The target is a DUF4410 domain-containing protein from Pseudomonadota: MMSSIRIALTLTSLLLLGGCTYHQIASPTTYEMVAIPGFSVGGSVSLINTRTSSEDALYLSSAGRKFYGNLTQWTDTAIAIARRELEKRHATIEPGATKSLGLAITSTRATEGFWGFSVFTTLKVKTGDGYTKAYTGEGSSPIATRAPDAAIMESVAAMFRDQKIVDYLTQ

The starting design is an 83-residue minibinder: GYDEQDYEDFKIVLKENLYPLLKEGDYDKAKKYIKYMLKESAAHSKTFLEAFKQAVIDFVKENPEVVSDELREFFLKEVEKAQ

Predicted starting complex, target first:
Amino acid sequence: MMSSIRIALTLTSLLLLGGCTYHQIASPTTYEMVAIPGFSVGGSVSLINTRTSSEDALYLSSAGRKFYGNLTQWTDTAIAIARRELEKRHATIEPGATKSLGLAITSTRATEGFWGFSVFTTLKVKTGDGYTKAYTGEGSSPIATRAPDAAIMESVAAMFRDQKIVDYLTQ
Amino acid sequence: GYDEQDYEDFKIVLKENLYPLLKEGDYDKAKKYIKYMLKESAAHSKTFLEAFKQAVIDFVKENPEVVSDELREFFLKEVEKAQ
């Protein structure tokens, strides 16, 4: 009993004294994307992470804590989500396919509230035929480390709501 | 299981948001906060909810100076009910 209490107090003290910088690794959301059009993609699509930098971006400062995200890794998460949605729509995801989407998360920021955190993530997309557009997704979570996952999903959803993207993919 | 980082983050937000409400005696808002957080965590995933449930259980155990027996009963009952 004494050991458990001392361990708990020690861990609490360390959290209060030391938790200054966090590096968030984004994960693909497990829930379904909503409000995107139905379409079917015949054939192959390549999904390309076009970020060349591994530098972290600060997305939130809160109560002496700083939260960073590796936007190249977050872009890989966006690609995982996009892959999942395209495969449901009968695409084969292959490197080097003539239909391509180049993806790069270019910025992120957060707002903090009593009830939770909102993250805004901007995804730049370039199609193989040269169409380029940026999409901003907003995600929310009760904890700062999970709001980016939702924001990334919403930026991919915004991409799939763009009829020009859908038209390109369905050619 | 749940992701240990989710659990630790939930402990932090409980200390930052729930503890002050209890210390100030704003029990109505504290109860609303717990119900809201259970609902949001359940909507996210089963393992996210499990992490939050454990954080609440540990919070009531570790902070007896602000959690009365009545509040403990309320919080743990809500934790047990949530799915």
């Amino acid at each position: 009993m004494m050991s458990s209490i001392r361990i708990a107090l020690t861990l609490t003290s360390l959290l209060l004294l030391g938790g200054c910088t966090y590096h968030q690794i984004a994960s693909p959301t497990t829930y379904e994307m909503v409000a995107i059009p139905g379409f079917s993609v015949g054939g192959s699509v390549s999904l390309i992470n076009t970020r060349t930098s591994s530098e972290d971006a600060l997305y939130l400062s809160s109560a002496g804590r700083k939260f960073y995200g590796n936007l190249t890794q977050w872009t890989d998460t966006a690609i995982a989500i996009a892959r999942r949605e395209l495969e449901k729509r009968h695409a084969t995801i292959e490197p080097g396919a003539t239909k391509s989407l180049g993806l790069a998360i270019t910025s992120t920021r957060a707002t903090e509230g009593f009830w939770g955190f909102s993250v805004f993530t901007t995804l730049k997309v370039k199609t193989g035929d040269g169409y380029t557009k940026a999409y901003t997704g907003e995600g929310s979570s009760p904890i700062a480390t999970r709001a980016p996952d939702a924001a990334i999903m919403e930026s991919v959803a915004a991409m799939f709501r763009d009829q020009k993207i859908v038209d390109y993919l369905t050619q | 299981g749940y992701d240990e980082q989710d659990y630790e983050d939930f402990k932090i937000v409980l200390k930052e948001n729930l503890y002050p409400l209890l210390k100030e005696g704003d029990y109505d808002k504290a109860k609303k906060y717990i119900k809201y957080m259970l609902k949001e965590s359940a909507a996210h995933s089963k393992t996210f909810l499990e992490a939050f449930k454990q954080a609440v259980i540990d919070f009531v155990k570790e902070n007896p100076e602000v959690v009365s027996d009545e509040l403990r009963e309320f919080f743990l009952k809500e934790v047990e009910k949530a799915q």

All the complexes described here are computer models, and every binding outcome is a prediction drawn from them, not a measurement.

The site centers on two target loops. One presents the aromatic F114 and W115, which meet the binder's N17, L21, K29, Y33 and Y36. The other presents P142, I143 and T145, covered by binder residues including D9, F10, V13, M37 and F48. Around these patches, the binder's D3 and D6 form salt bridges with target R146, and its E16 pairs with target R65. Each design is built on the best one so far, the parent sequence.

The first design combines D9→F and F48→A, and is predicted to bind far less strongly than the parent sequence. In helix 1, D9 hydrogen-bonds to target T145, while F48 in helix 3 rests against target P142, I143 and R146. With both replaced, no reliable bound arrangement emerges. Either loss could be responsible.

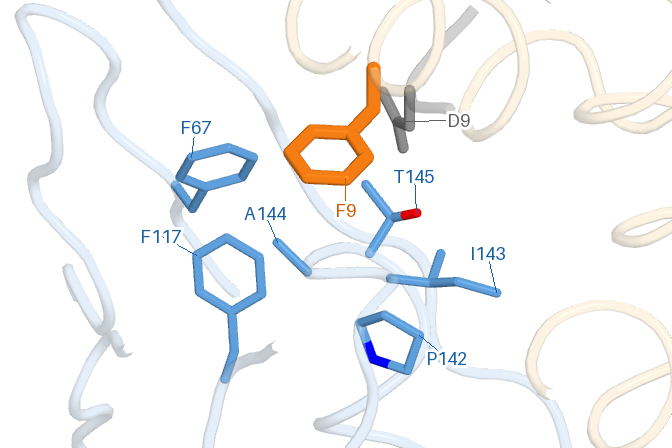
D9→F near target I143 and T145, with the old side chain in gray, the new one in orange and target residues in blue. Only one of the repeated predictions is pictured each time, with dashes for its possible hydrogen bonds; the description keeps to bonds found in a majority of the models.

The model suggests that K29→E with F48→Y leaves affinity far lower than before. The first mutation reverses a charge beside target F114, and the second adds a hydroxyl near the nonpolar P142 and I143. Both are plausible liabilities, but the complex is too uncertain to tell them apart.

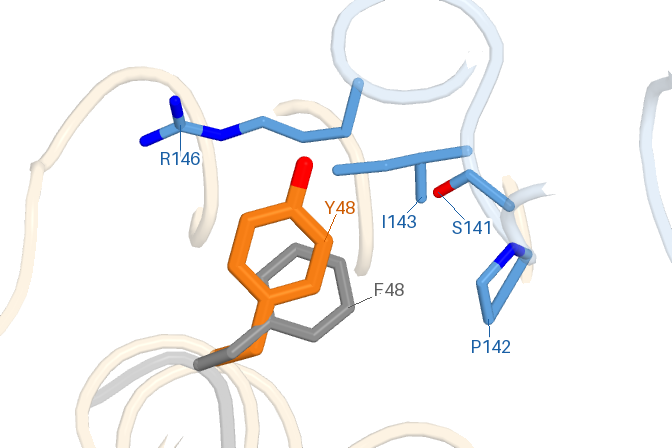
F48→Y, overlaid on the earlier design's pose, beside target P142, I143 and R146.

Let's talk about M37→L and H44→Y, both in helix 2. They help predicted binding greatly, and this design becomes the parent sequence. L37 keeps methionine's contact with target P142. Where H44 only grazes target Y31, Y44 lies against Y31 and R146 and hydrogen-bonds to D149. The binder's F10 also gains contact with P142. The tyrosine makes the more visible difference, though the gain belongs to the pair.

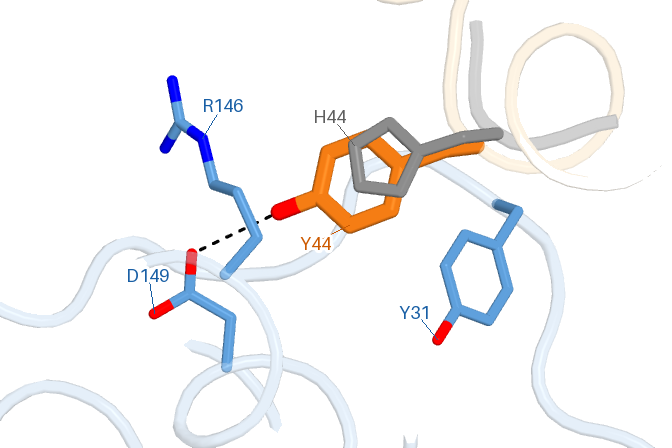
H44→Y among target Y31, R146 and D149.

Next come D9→N and S41→D. Predicted affinity: much worse. The parent's D9 hydrogen-bonds to target T145 and its S41 just brushes P142, but the variant cannot be placed with confidence. A carboxylate next to proline's nonpolar ring may be costly, although the change at position 9 could matter too.

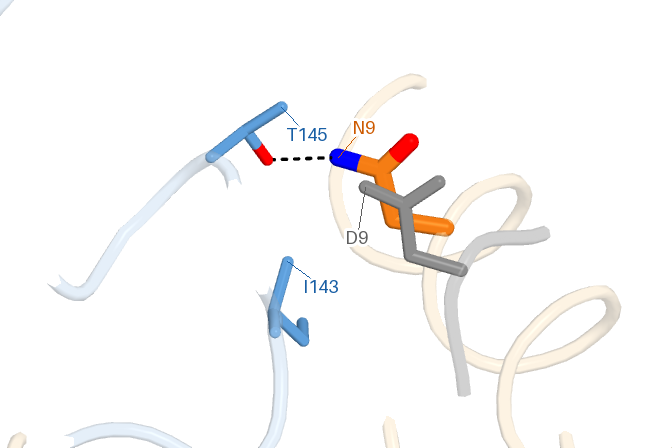
D9→N beside target I143 and T145.

If the binder takes on K29→M, its engagement with the target will likely be severely impaired. Methionine keeps this helix 2 position against target F114 and even reaches W115, so the contacts don't explain the drop. Lysine's charge may matter, either near those rings or within the binder's own fold.

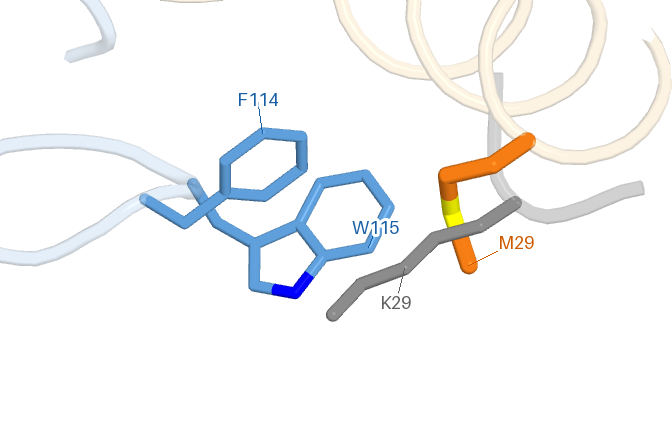
K29→M next to target F114 and W115.

The design carrying K32→R and Y44→H is expected to bind less strongly than the parent sequence. Position 32 only skims target W115 with either side chain. Histidine at 44 gives up the hydrogen bond to target D149 and the close fit against Y31 and R146, which suggests that the larger ring is useful.

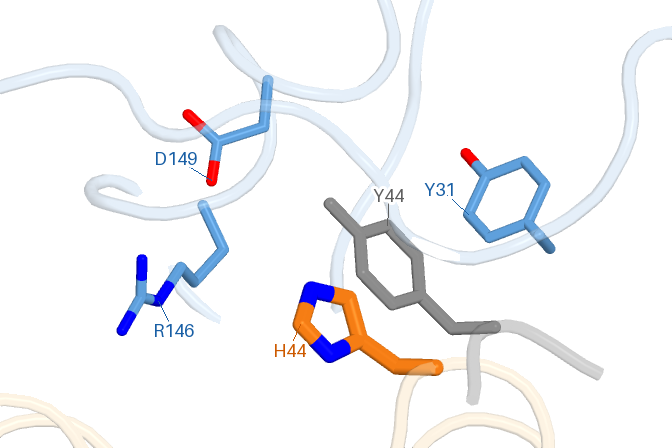
Y44→H with target Y31, R146 and D149.

According to the model, E4→L with N17→K raises affinity, and both mutations are carried forward. Position 4 makes no lasting contact with the target before or after. In helix 1, N17 already touches target F114 and hydrogen-bonds to its backbone. K17 does the same, and adds a hydrogen bond to the G113 backbone and a salt bridge to E112. A long, positive side chain seems well matched to this acidic spot, though its effect isn't isolated.

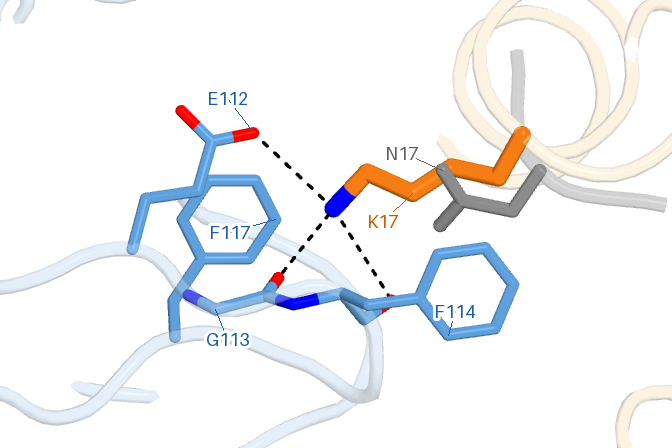
N17→K alongside target E112, G113 and F114.

Consider E16→W, one position earlier in the helix. It hurts predicted binding. Glutamate forms a salt bridge with target R65, despite sitting near the like-charged E112. Tryptophan leans on target A63 instead, apparently a poor exchange for the charge pair.

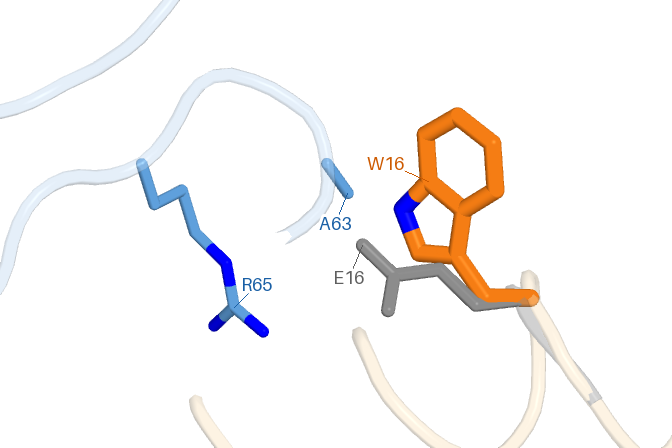
E16→W near target A63 and R65.

Now F10→I and F48→W. Computed affinity: sharply reduced. Both of the parent's phenylalanines cover target P142 and I143, and without them the model finds no convincing complex. A shorter, branched residue and a bulkier ring may together spoil a close fit.

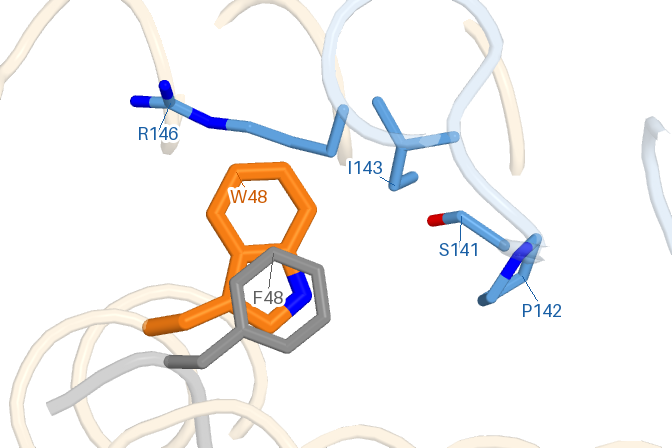
F48→W beside target P142, I143 and R146.

With G1→Q and K17→R, the binder's engagement will likely be enhanced, and this design takes over as the parent sequence. Position 1 has no persistent target contact either way, and R17 keeps lysine's partners, target E112, G113 and F114. Elsewhere, the binder's K29 gains contact with W115, E40 with P142, and Y44 with R146. The interface may be settling more closely, but neither mutation can claim that alone.

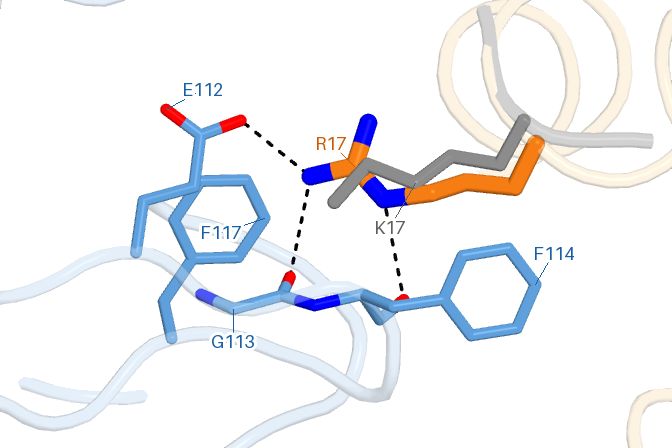
K17→R with target E112, G113 and F114.

A design with L21→F and K29→D is predicted to bind far more weakly than the parent sequence. F21 still meets target F114, as leucine does, but D29 loses lysine's hold on F114 and W115, and the binder's E40 slips off P142. This fits a preference for lysine at 29, although the bulkier F21 may share the blame.

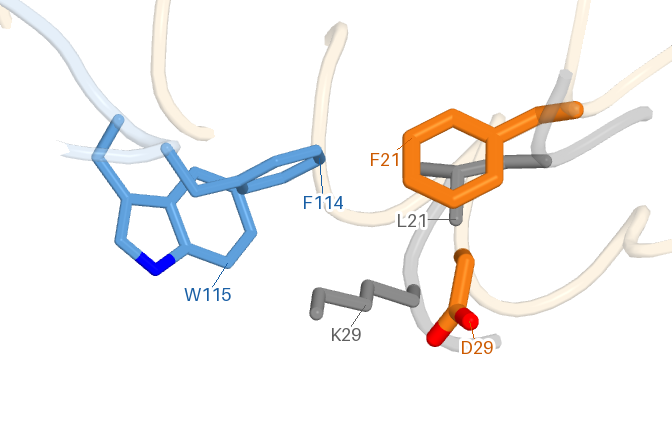
L21→F and K29→D around target F114 and W115.

The model suggests that E40→L lowers affinity. Leucine might seem a natural partner for target P142, yet it hardly reaches the ring that glutamate rests against. Glutamate's longer, unbranched shape may suit this part of helix 2 better.

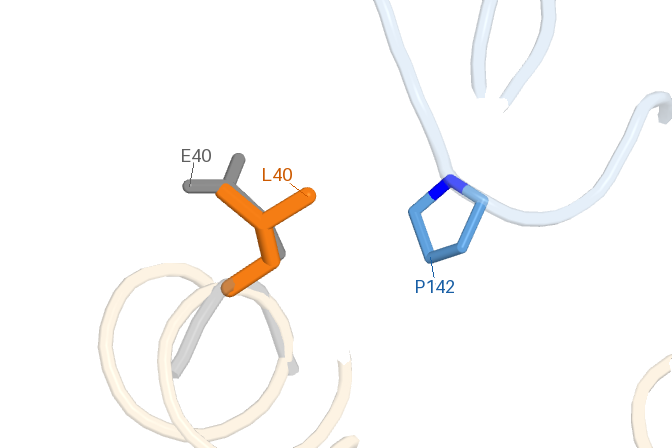
E40→L next to target P142.

Take R17→K with F48→M. Predicted binding is about unchanged, so the parent sequence stays. K17 keeps arginine's partners, and M48 covers target P142, I143 and R146 as phenylalanine does, although the binder's V13 loses touch with I143. Flexible, nonpolar methionine appears to be an acceptable stand-in at 48, at least in this pairing.

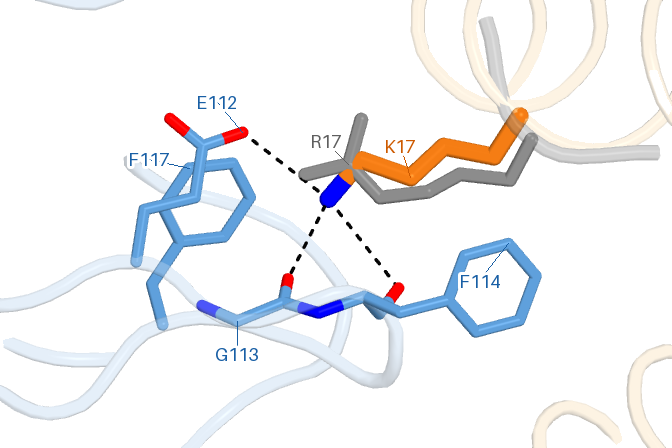
R17→K beside target E112, G113 and F114.

On to Y33→V and E40→M. Expected affinity: far lower. In the parent's helix 2, Y33 lies against target F114 and W115, and E40 against P142. The variant yields no trustworthy complex. Valine is probably too small to replace a ring against the aromatic loop, but the change at 40 may contribute as well.

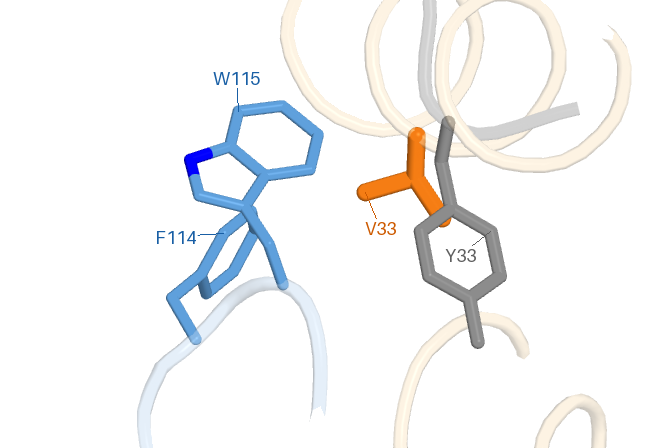
Y33→V near target F114 and W115.

Give the binder D9→Q and its engagement will likely improve, so the mutation joins the parent sequence. Aspartate touches target I143 and hydrogen-bonds to T145. Glutamine gives up that bond but fits against both residues, and the binder's Q5 now meets T145 too. Added reach and the loss of a charge may both help here. The earlier designs with neutral F9 or N9 each carried a second mutation, so they can't settle the question.

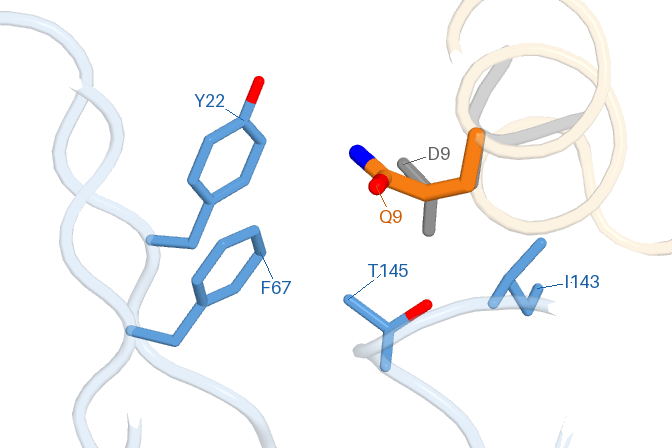
D9→Q among target Y22, F67, I143 and T145.

The design combining F10→M and Y44→K binds less strongly than the parent sequence in the model. M10 keeps target I143 but loses P142. K44 stays against target Y31 and makes hydrogen bonds with T30, Y31 and the S140 backbone, while abandoning T29, R146 and D149. The new polar contacts apparently don't make up for what the two rings provide.

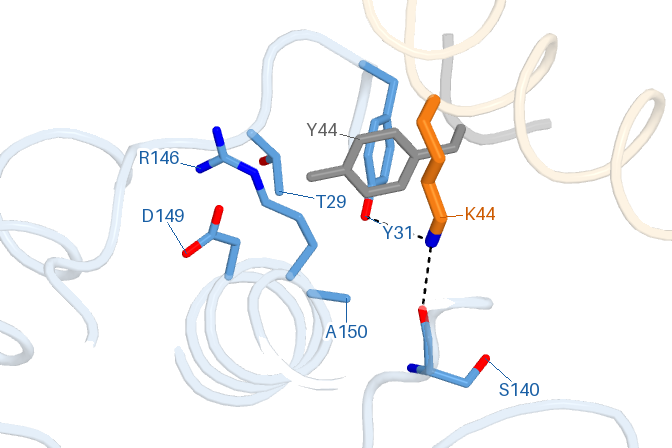
Y44→K with target T29, Y31, S140, R146 and D149.

The model suggests that Y44→F leaves affinity about where it was, and the parent sequence keeps its tyrosine. Phenylalanine loses the T29 contact and cannot hydrogen-bond to target D149, yet it still nestles against Y31, R146 and D149. The six-membered ring therefore seems to matter more than the hydroxyl.

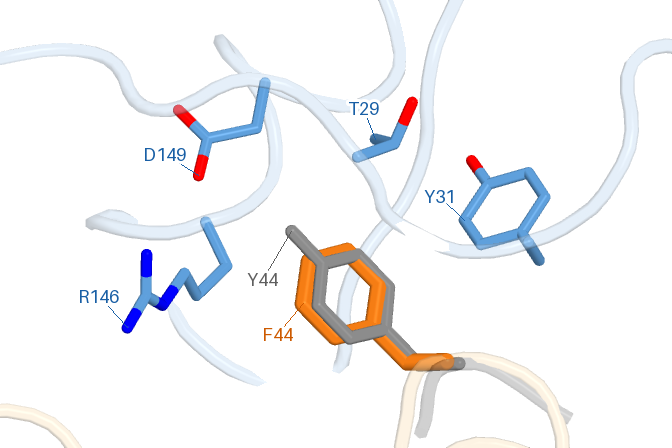
Y44→F among target T29, Y31, R146 and D149.

The best design overall carries G1→Q, E4→L, D9→Q, N17→R, M37→L and H44→Y. It has a confidently modeled interface and is predicted to bind far better than the starting design.

Its sequence is: QYDLQDYEQFKIVLKERLYPLLKEGDYDKAKKYIKYLLKESAAYSKTFLEAFKQAVIDFVKENPEVVSDELREFFLKEVEKAQ

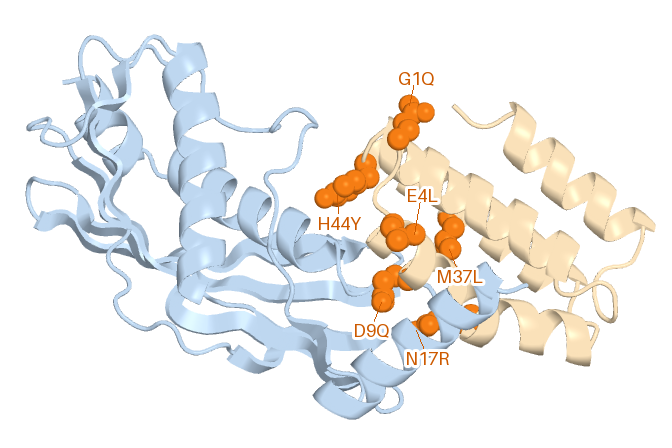
The whole final complex, with the target in pale blue, the binder in pale orange and the side chains that differ from the start as orange spheres.

For this target, the predictions favor a binder that covers both loops closely. Binder F10, V13, L37 and F48 supply a nonpolar surface for target P142 and I143, with methionine apparently tolerated at 48. At the edges of that patch, glutamine does better than aspartate at 9, and glutamate better than leucine at 40. Binder L21, K29, Y33 and Y36 surround target F114 and W115, and position 44 does best with tyrosine or phenylalanine against target Y31 and R146.

The predictions also favor matched charges: arginine or lysine at binder position 17 for target E112 and the neighboring backbone, glutamate at 16 for R65, and the retained aspartates at 3 and 6 for R146. The clearest mutations to avoid are K29→M, E16→W and E40→L, each of which trades a charged residue for a more hydrophobic one. On the less direct evidence of paired mutations, the predictions also discourage acids at 29 or 41, loss of the rings at 10, 33 or 44, and alanine, tyrosine or tryptophan at 48.